# Reshaping a minibinder against 3-dehydroquinate dehydratase

The target was a bacterial 3-dehydroquinate dehydratase.

Target sequence: MKILVVNGPNLNLLGTREPEIYGTVSMEELKGMIAGRALQIGAEVEFFQSNQEGEIIDFIHRYRDADGMIINPAALTHTSFAIRDAISAVDMTAVEVHLSNIHSREEFRRISLIAPVCIGQISGFGIGSYFLGLEALVNHLGKGNTPGVGNV

Starting binder: GVEDLSEEEFEKEAKKWAERMKKRLKEKIEKAKKEYGEGSEEYEAAEYMYNAFLNMDEEKLKRYFRALPNKPGWLFEFLKMLFFEHKKANQ

In silico complex, binder last:
């Protein structure tokens, strides 16, 4: 099982800025935690981070054969129909994640253009949002692989 | 990469890798002892990480080697996360 973990603009700076909001865990540390947890539950991960919308889209196209995706689109959450369309176009099973609770912020940050093409959104649990997203995604994909359980 | 190895070569390289990881985790115990002392959380974490790695069965070790052969820091961050999860479970 192959899971993409995609991070949008500025998330390469995780752990170096605004520790009150985002904590002190670096992106490299987070990658290690996610990769190890994924292997523990039978998945392998491919990480990508970019500050550029087009690079994120190209990554999604390139790895369209992945089983699913966790995406933290960062600020592109509120502006990117193009990422939304990319997810839909390749029929990616996706979970949207956010470190902070986007619904407690400025009004223009409360709307996600990405959420409608995802199976769910997890917001406001710090780096825990990634682990909850991973669990939710793997569980969703596993239910599709257990026809006997779903037949009642 | 490791995916190009024969089964016999893969087994040999996995064992070499596992011995390197054990050595590095043991060095982390000694470093934590020197820098923070045996009563510190840092020392407790280093010991937990070493024991967690020692308790991995052969199939788990091979899975981690296949996926993370050149990412020892990622393995160590995962083992450290397991320590903090263990501490939370006892609250």
């Amino acid at each position: 099982m192959k899971i993409l973990v995609v991070n949008g603009p500025n998330l390469n700076l995780l752990g170096t800025r605004e520790p009150e909001i985002y904590g002190t865990v670096s992106m490299e540390e987070l990658k290690g935690m996610i990769a190890g947890r994924a292997l523990q539950i039978g998945a392998e991960v491919e990480f990508f981070q970019s500050n550029q919308e087009g690079e994120i889209i190209d990554f999604i196209h390139r790895y369209r054969d992945a089983d699913g995706m966790i995406i933290n689109p960062a600020a592109l959450t509120h502006t990117s129909f193009a990422i939304r369309d990319a997810i839909s176009a390749v029929d990616m099973t996706a979970v949207e994640v956010h470190l902070s609770n986007i619904h407690s912020r400025e009004e223009f940050r409360r709307i996600s253009l990405i959420a409608p093409v995802c199976i769910g959104q997890i917001s406001g649990f710090g780096i825990g949002s990634y682990f909850l997203g991973l669990e939710a995604l793997v569980n969703h994909l596993g239910k599709g692989n257990t026809p006997g359980v779903g037949n009642v | 990469g490791v995916e190009d190895l024969s089964e016999e070569e893969f087994e040999k390289e996995a064992k070499k890798w596992a011995e390197r990881m054990k050595k590095r985790l043991k060095e982390k115990i000694e470093k934590a002892k020197k820098e923070y002392g045996e009563g510190s959380e840092e020392y407790e974490a280093a010991e937990y990480m070493y024991n967690a790695f020692l308790n991995m069965d052969e199939e788990k070790l091979k899975r981690y080697f296949r996926a993370l052969p050149n990412k020892p820091g990622w393995l160590f961050e995962f083992l450290k996360m397991l320590f903090f999860e263990h501490k939370k479970a006892n609250q």

Nothing was tested at the bench; all structures and effects on binding are computed predictions.

## E77A

Binder E77, on helix 4, lay against target E29 and G32, putting two negative charges close together. With E77A, the binder was predicted to grip the target better. Alanine still touched E29, while binder Y64 picked up target G36 and binder W74 lost some contact with target E28. A small, neutral side chain probably relieved both repulsion and crowding. This variant became the template, the best design so far and the basis for further swaps.

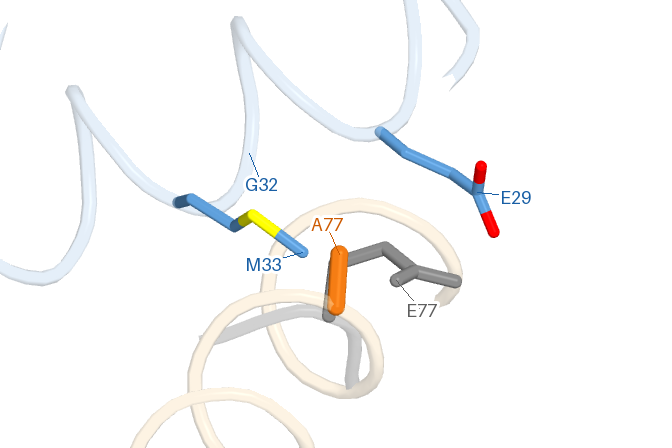
E77A beside target E29, G32 and M33, with the old side chain gray, the new one orange and target residues blue. Each close-up shows one of several predicted models, with close polar atoms joined by dashes; a bond that most other predictions lack is treated as absent in the text.

## F78L

Next door, the ring of binder F78 covered G36, R37 and Q40 on a target helix. F78L was a probable major impairment, leaving no reliably placed complex. Glycine leaves an open patch on a helix, and leucine presumably could not cover it as a flat ring did. F78 stayed.

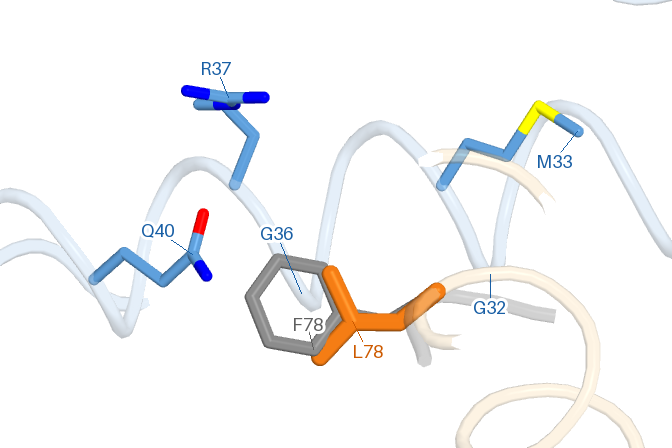
F78L near target G36, R37 and Q40.

## K60L

Binder K60, on helix 3, had no lasting contact with the target. As a result of K60L, predicted affinity increased. Leucine settled against target L39 and Q40, probably extending the hydrophobic cover around L39. Binder W74 regained its packing with target E28, though binder R63 no longer leaned on L39 and Y64 lost a hydrogen bond to the target G36 backbone. L60 joined the template.

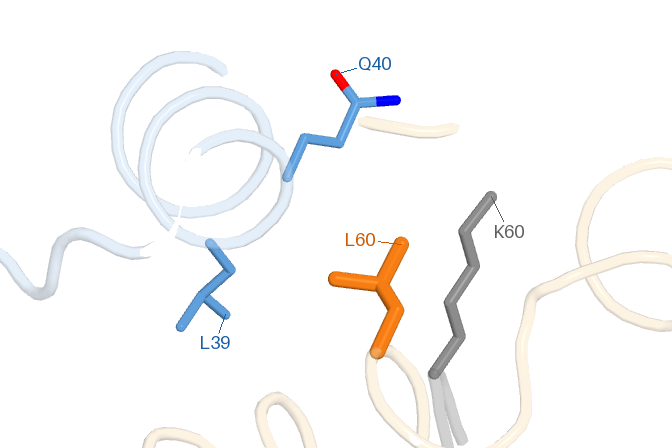
K60L beside target L39 and Q40.

## R63Y/A77G/E85R

In this template, binder R63 hydrogen-bonded to the backbone of target L39, A77 rested on target E29 and G32, and E85 formed a salt bridge with target R37. There was reason to expect much weaker binding from R63Y/A77G/E85R. The variant found no convincing pose and was dropped. An arginine facing R37 could well have been repelled, but the three swaps could not be judged separately.

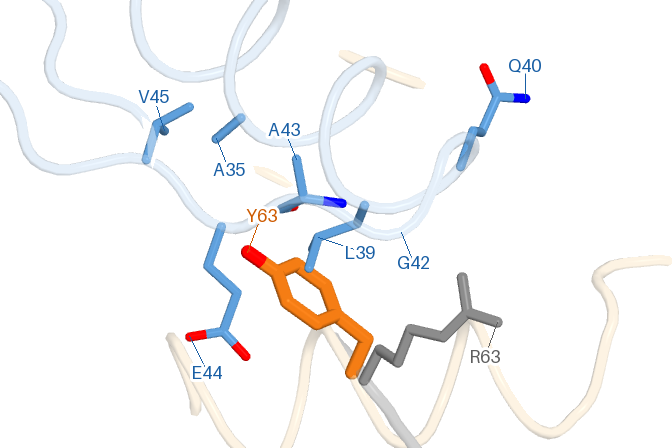
R63Y near target L39, Q40 and G42, with the variant laid onto the earlier design's pose.

## A67V/L68M/W74E

Binder A67 and the loop residue L68 both touched target L39. Binder W74, on helix 4, spread across target E28, K31, G32, A35 and F47 and hydrogen-bonded to E28. With A67V/L68M/W74E, the modelled grip was far worse. V67 stayed on L39, but M68 moved to A35. E74 formed a salt bridge with K31, yet sat near the like-charged E28 and gave up A35 and F47. Losing the broad indole was a plausible cause, though it was not tested alone. The template stood.

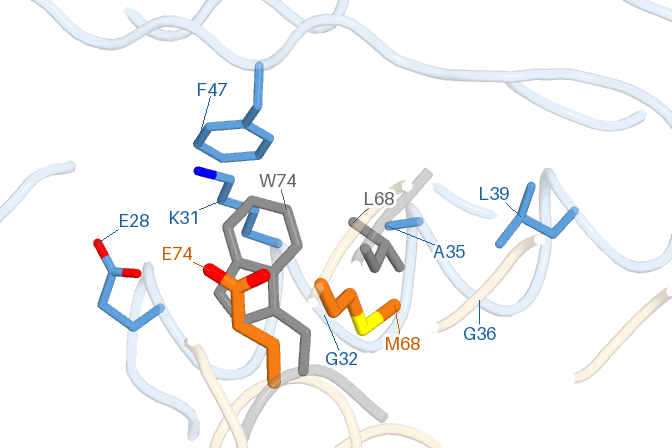
W74E and L68M among target E28, K31, A35, L39 and F47.

## A77K

Binder A77 sat against target G32 and the acidic E29. A77K was a probable impairment. Lysine did form a salt bridge with E29, but lost contact with G32. Close approach of the helices apparently mattered more here than an exposed charge pair, which must compete with water. Alanine was retained.

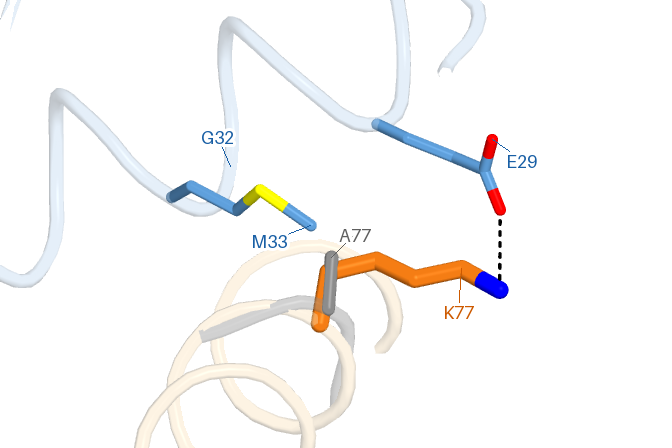
A77K beside target E29, G32 and M33.

## A77G

This swap removed the methyl group with which binder A77 met target E29 and G32. Computed affinity decreased sharply. Glycine only grazed E29, G32 and M33, and contacts slipped between binder A67 and target L39 and between binder F78 and target R37. Polar links gained by binder Y64 and K80 did not compensate. Glycine probably left a gap and loosened helix 4, so A77 remained.

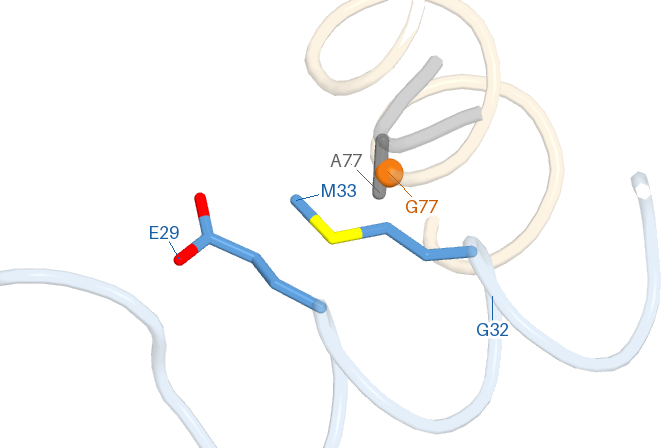
A77G facing target E29, G32 and M33.

## R63H/F78M/M81A

Binder R63 held the target L39 backbone, F78 covered target G36, R37 and Q40, and M81 lay against target M33, R37 and F131. R63H/F78M/M81A was expected to make binding much weaker. No dependable pose emerged, and the variant was discarded. Stripping hydrophobic bulk from adjacent turns of helix 4 was a likely contributor, consistent with F78L, but no single swap could be blamed.

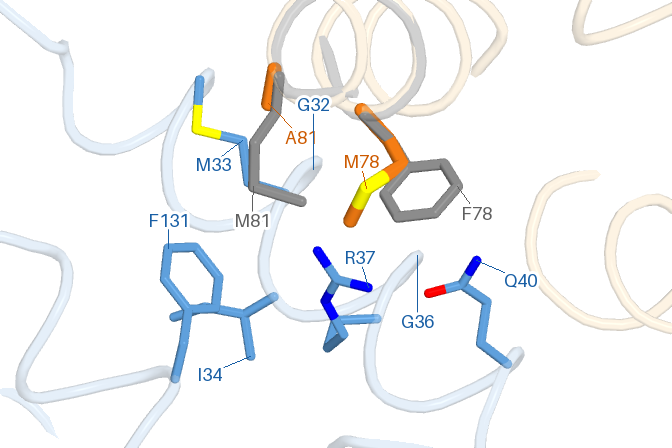
F78M and M81A near target M33, G36, R37, Q40 and F131, with the variant laid onto the earlier design's pose.

## R63K/A67V/A77E

Binder R63 and A67 met the target at L39, and A77 met it at E29 and G32. With R63K/A67V/A77E, the binder was predicted to hold on far less well. K63 lost the backbone hydrogen bond and merely brushed L39 and G42, while V67 touched both L39 and target E44. E77 brought back the negative charge beside E29. That repulsion and the lost bond probably both contributed, and the template was unchanged.

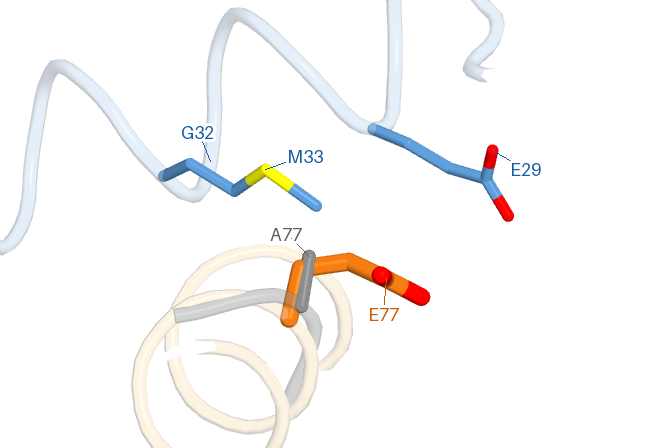
A77E beside target E29, G32 and M33.

## L60K/Y64F/A77N

Binder L60 touched target L39 and Q40, Y64 lay over G36 and L39, and A77 faced E29 and G32. L60K/Y64F/A77N was a probable setback. K60 again made no stable contact and N77 kept only E29, whereas F64 preserved the tyrosine's contacts. Undoing the earlier gain at position 60 could explain much of the loss, and asparagine may have fitted poorly. None of these swaps was kept.

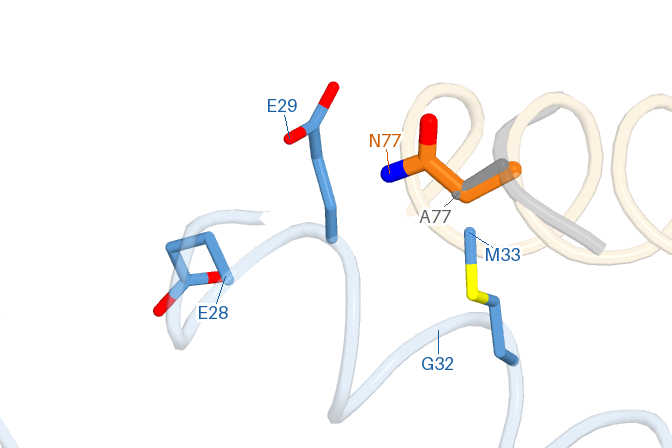
A77N near target E28, E29, G32 and M33.

## F78Y/M81E/N90Q

Binder F78 and M81 together spanned target M33, G36, R37, Q40 and F131, while N90 had no steady partner. As a result of F78Y/M81E/N90Q, modelled affinity decreased. Y78 kept the ring's contacts and added a hydrogen bond to Q40, and Q90 stayed unengaged. E81 paired with R37, but binder E85 lost its own bridge to that arginine. The variant may thus have traded one salt bridge for another while pressing a charge against the nonpolar M33 and F131. Despite new contacts elsewhere, including with target Y22, it was set aside.

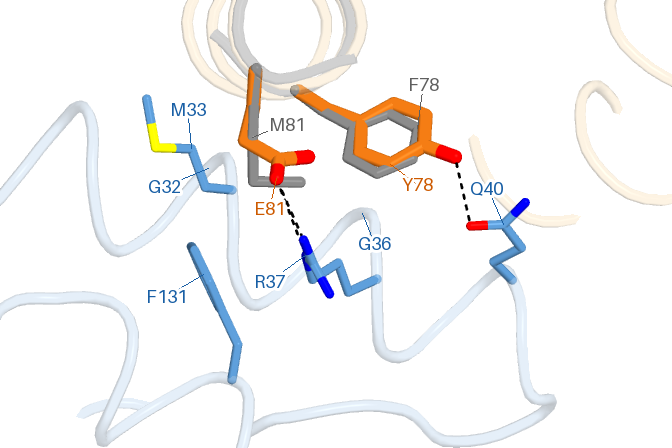
F78Y and M81E among target M33, G36, R37, Q40 and F131.

## A67V

Here binder A67, which touched target L39, was swapped on its own. A67V was expected to make binding neither stronger nor weaker. Valine kept L39 and reached E44 on a target strand, but that extra contact apparently added little. This suggested that valine had not driven the losses in the earlier combinations. The template kept alanine.

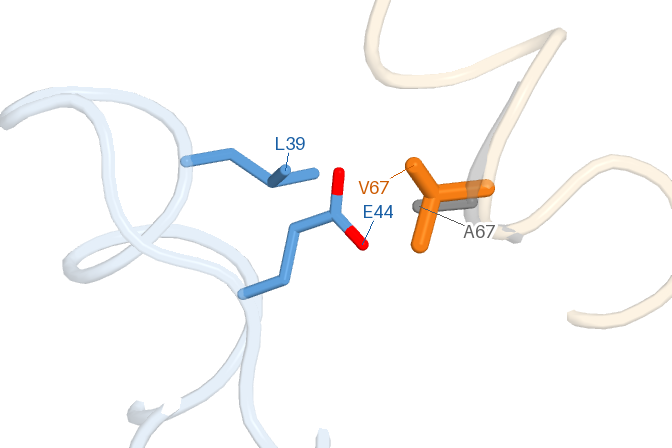
A67V beside target L39 and E44.

## Y64F/A67V/K88R

Binder Y64 covered target G36 and L39, A67 touched L39, and K88, late in helix 4, made no consistent contact. With Y64F/A67V/K88R, the predicted grip improved. F64 kept the same partners, V67 added target E44, and R88 just skimmed target I21. Binder K80 also gained a salt bridge with target E29. A more hydrophobic surface around L39 may have helped, but A67V alone had been neutral and the other two swaps were never isolated, so the cause remained uncertain. All three entered the template.

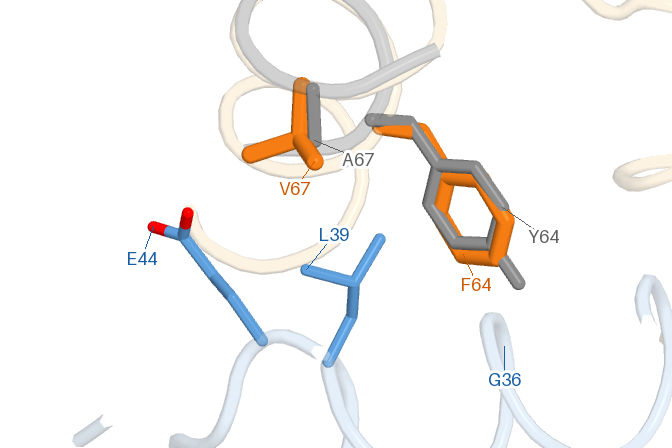
Y64F and A67V around target G36, L39 and E44.

## F64T

The ring of binder F64 now lay over target G36 and L39. F64T was a probable impairment. Threonine lost G36 and scarcely reached L39. Since tyrosine and phenylalanine had both spanned these residues, the position seemed to need the reach and flat face of a ring. F64 stayed.

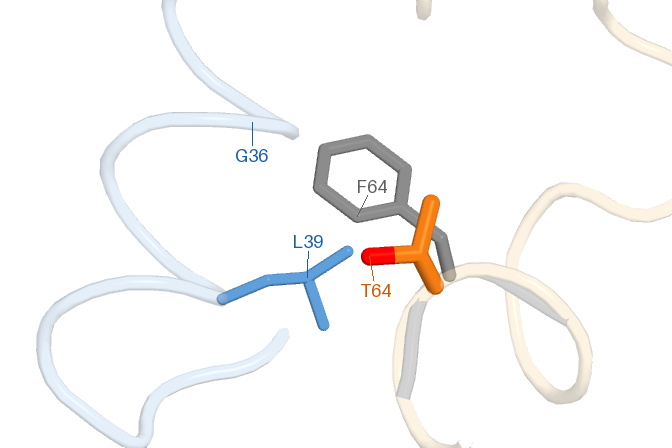
F64T facing target G36 and L39.

## R63L

Binder R63 both leaned on target L39 and hydrogen-bonded to its backbone. As a result of R63L, predicted affinity fell. Leucine preserved the nonpolar contact but could not make the bond. Arginine probably suited this spot because its long chain could lie along L39 while its tip reached a carbonyl near the end of the target helix. R63 was kept.

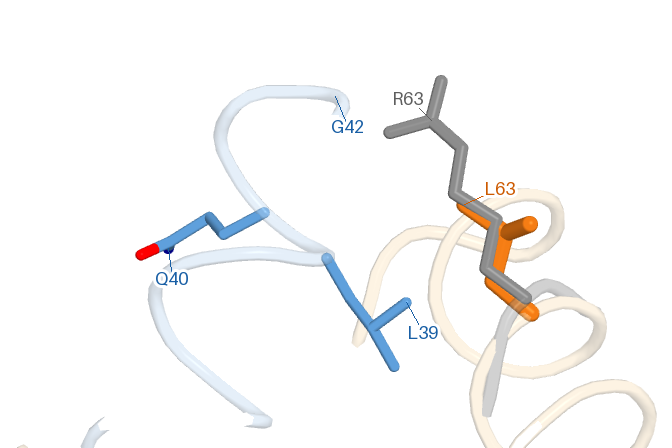
R63L near target L39, Q40 and G42.

## The final design

The best design overall came from the Y64F/A67V/K88R variant and differed from the start by K60L/Y64F/A67V/E77A/K88R. It was predicted to bind far better than the starting binder, with a confidently modelled interface.

Final binder: GVEDLSEEEFEKEAKKWAERMKKRLKEKIEKAKKEYGEGSEEYEAAEYMYNAFLNMDEELLKRFFRVLPNKPGWLFAFLKMLFFEHKRANQ

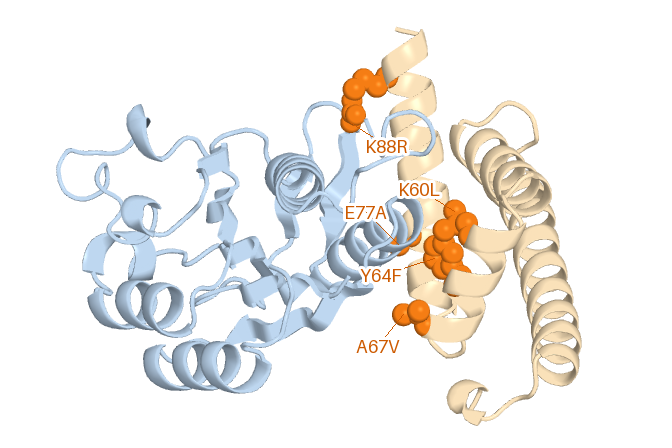
The whole final complex, with the target pale blue, the binder pale orange and side chains that differ from the start shown as orange spheres.

## What this target wants

The predictions favored close, largely hydrophobic cover of the target helix running from E28 to Q40. Binder L60, F64, V67 and L68 surrounded target L39, with R63 bonding to its backbone. Position 60 preferred leucine to lysine, 64 an aromatic ring, and 63 arginine, while 67 accepted alanine or valine.

On binder helix 4, the predictions favored a ring at 78 over target G36 and alanine at 77 opposite E29 and G32. W74 and M81 made broad contacts and looked worth keeping, although they were only changed in combinations. Binder K80 and E85 supplied salt bridges to target E29 and R37.

The changes to avoid, by these predictions, were shrinking the aromatic residues, putting glycine or a long charged side chain at 77, and giving up snug nonpolar contact for a salt bridge.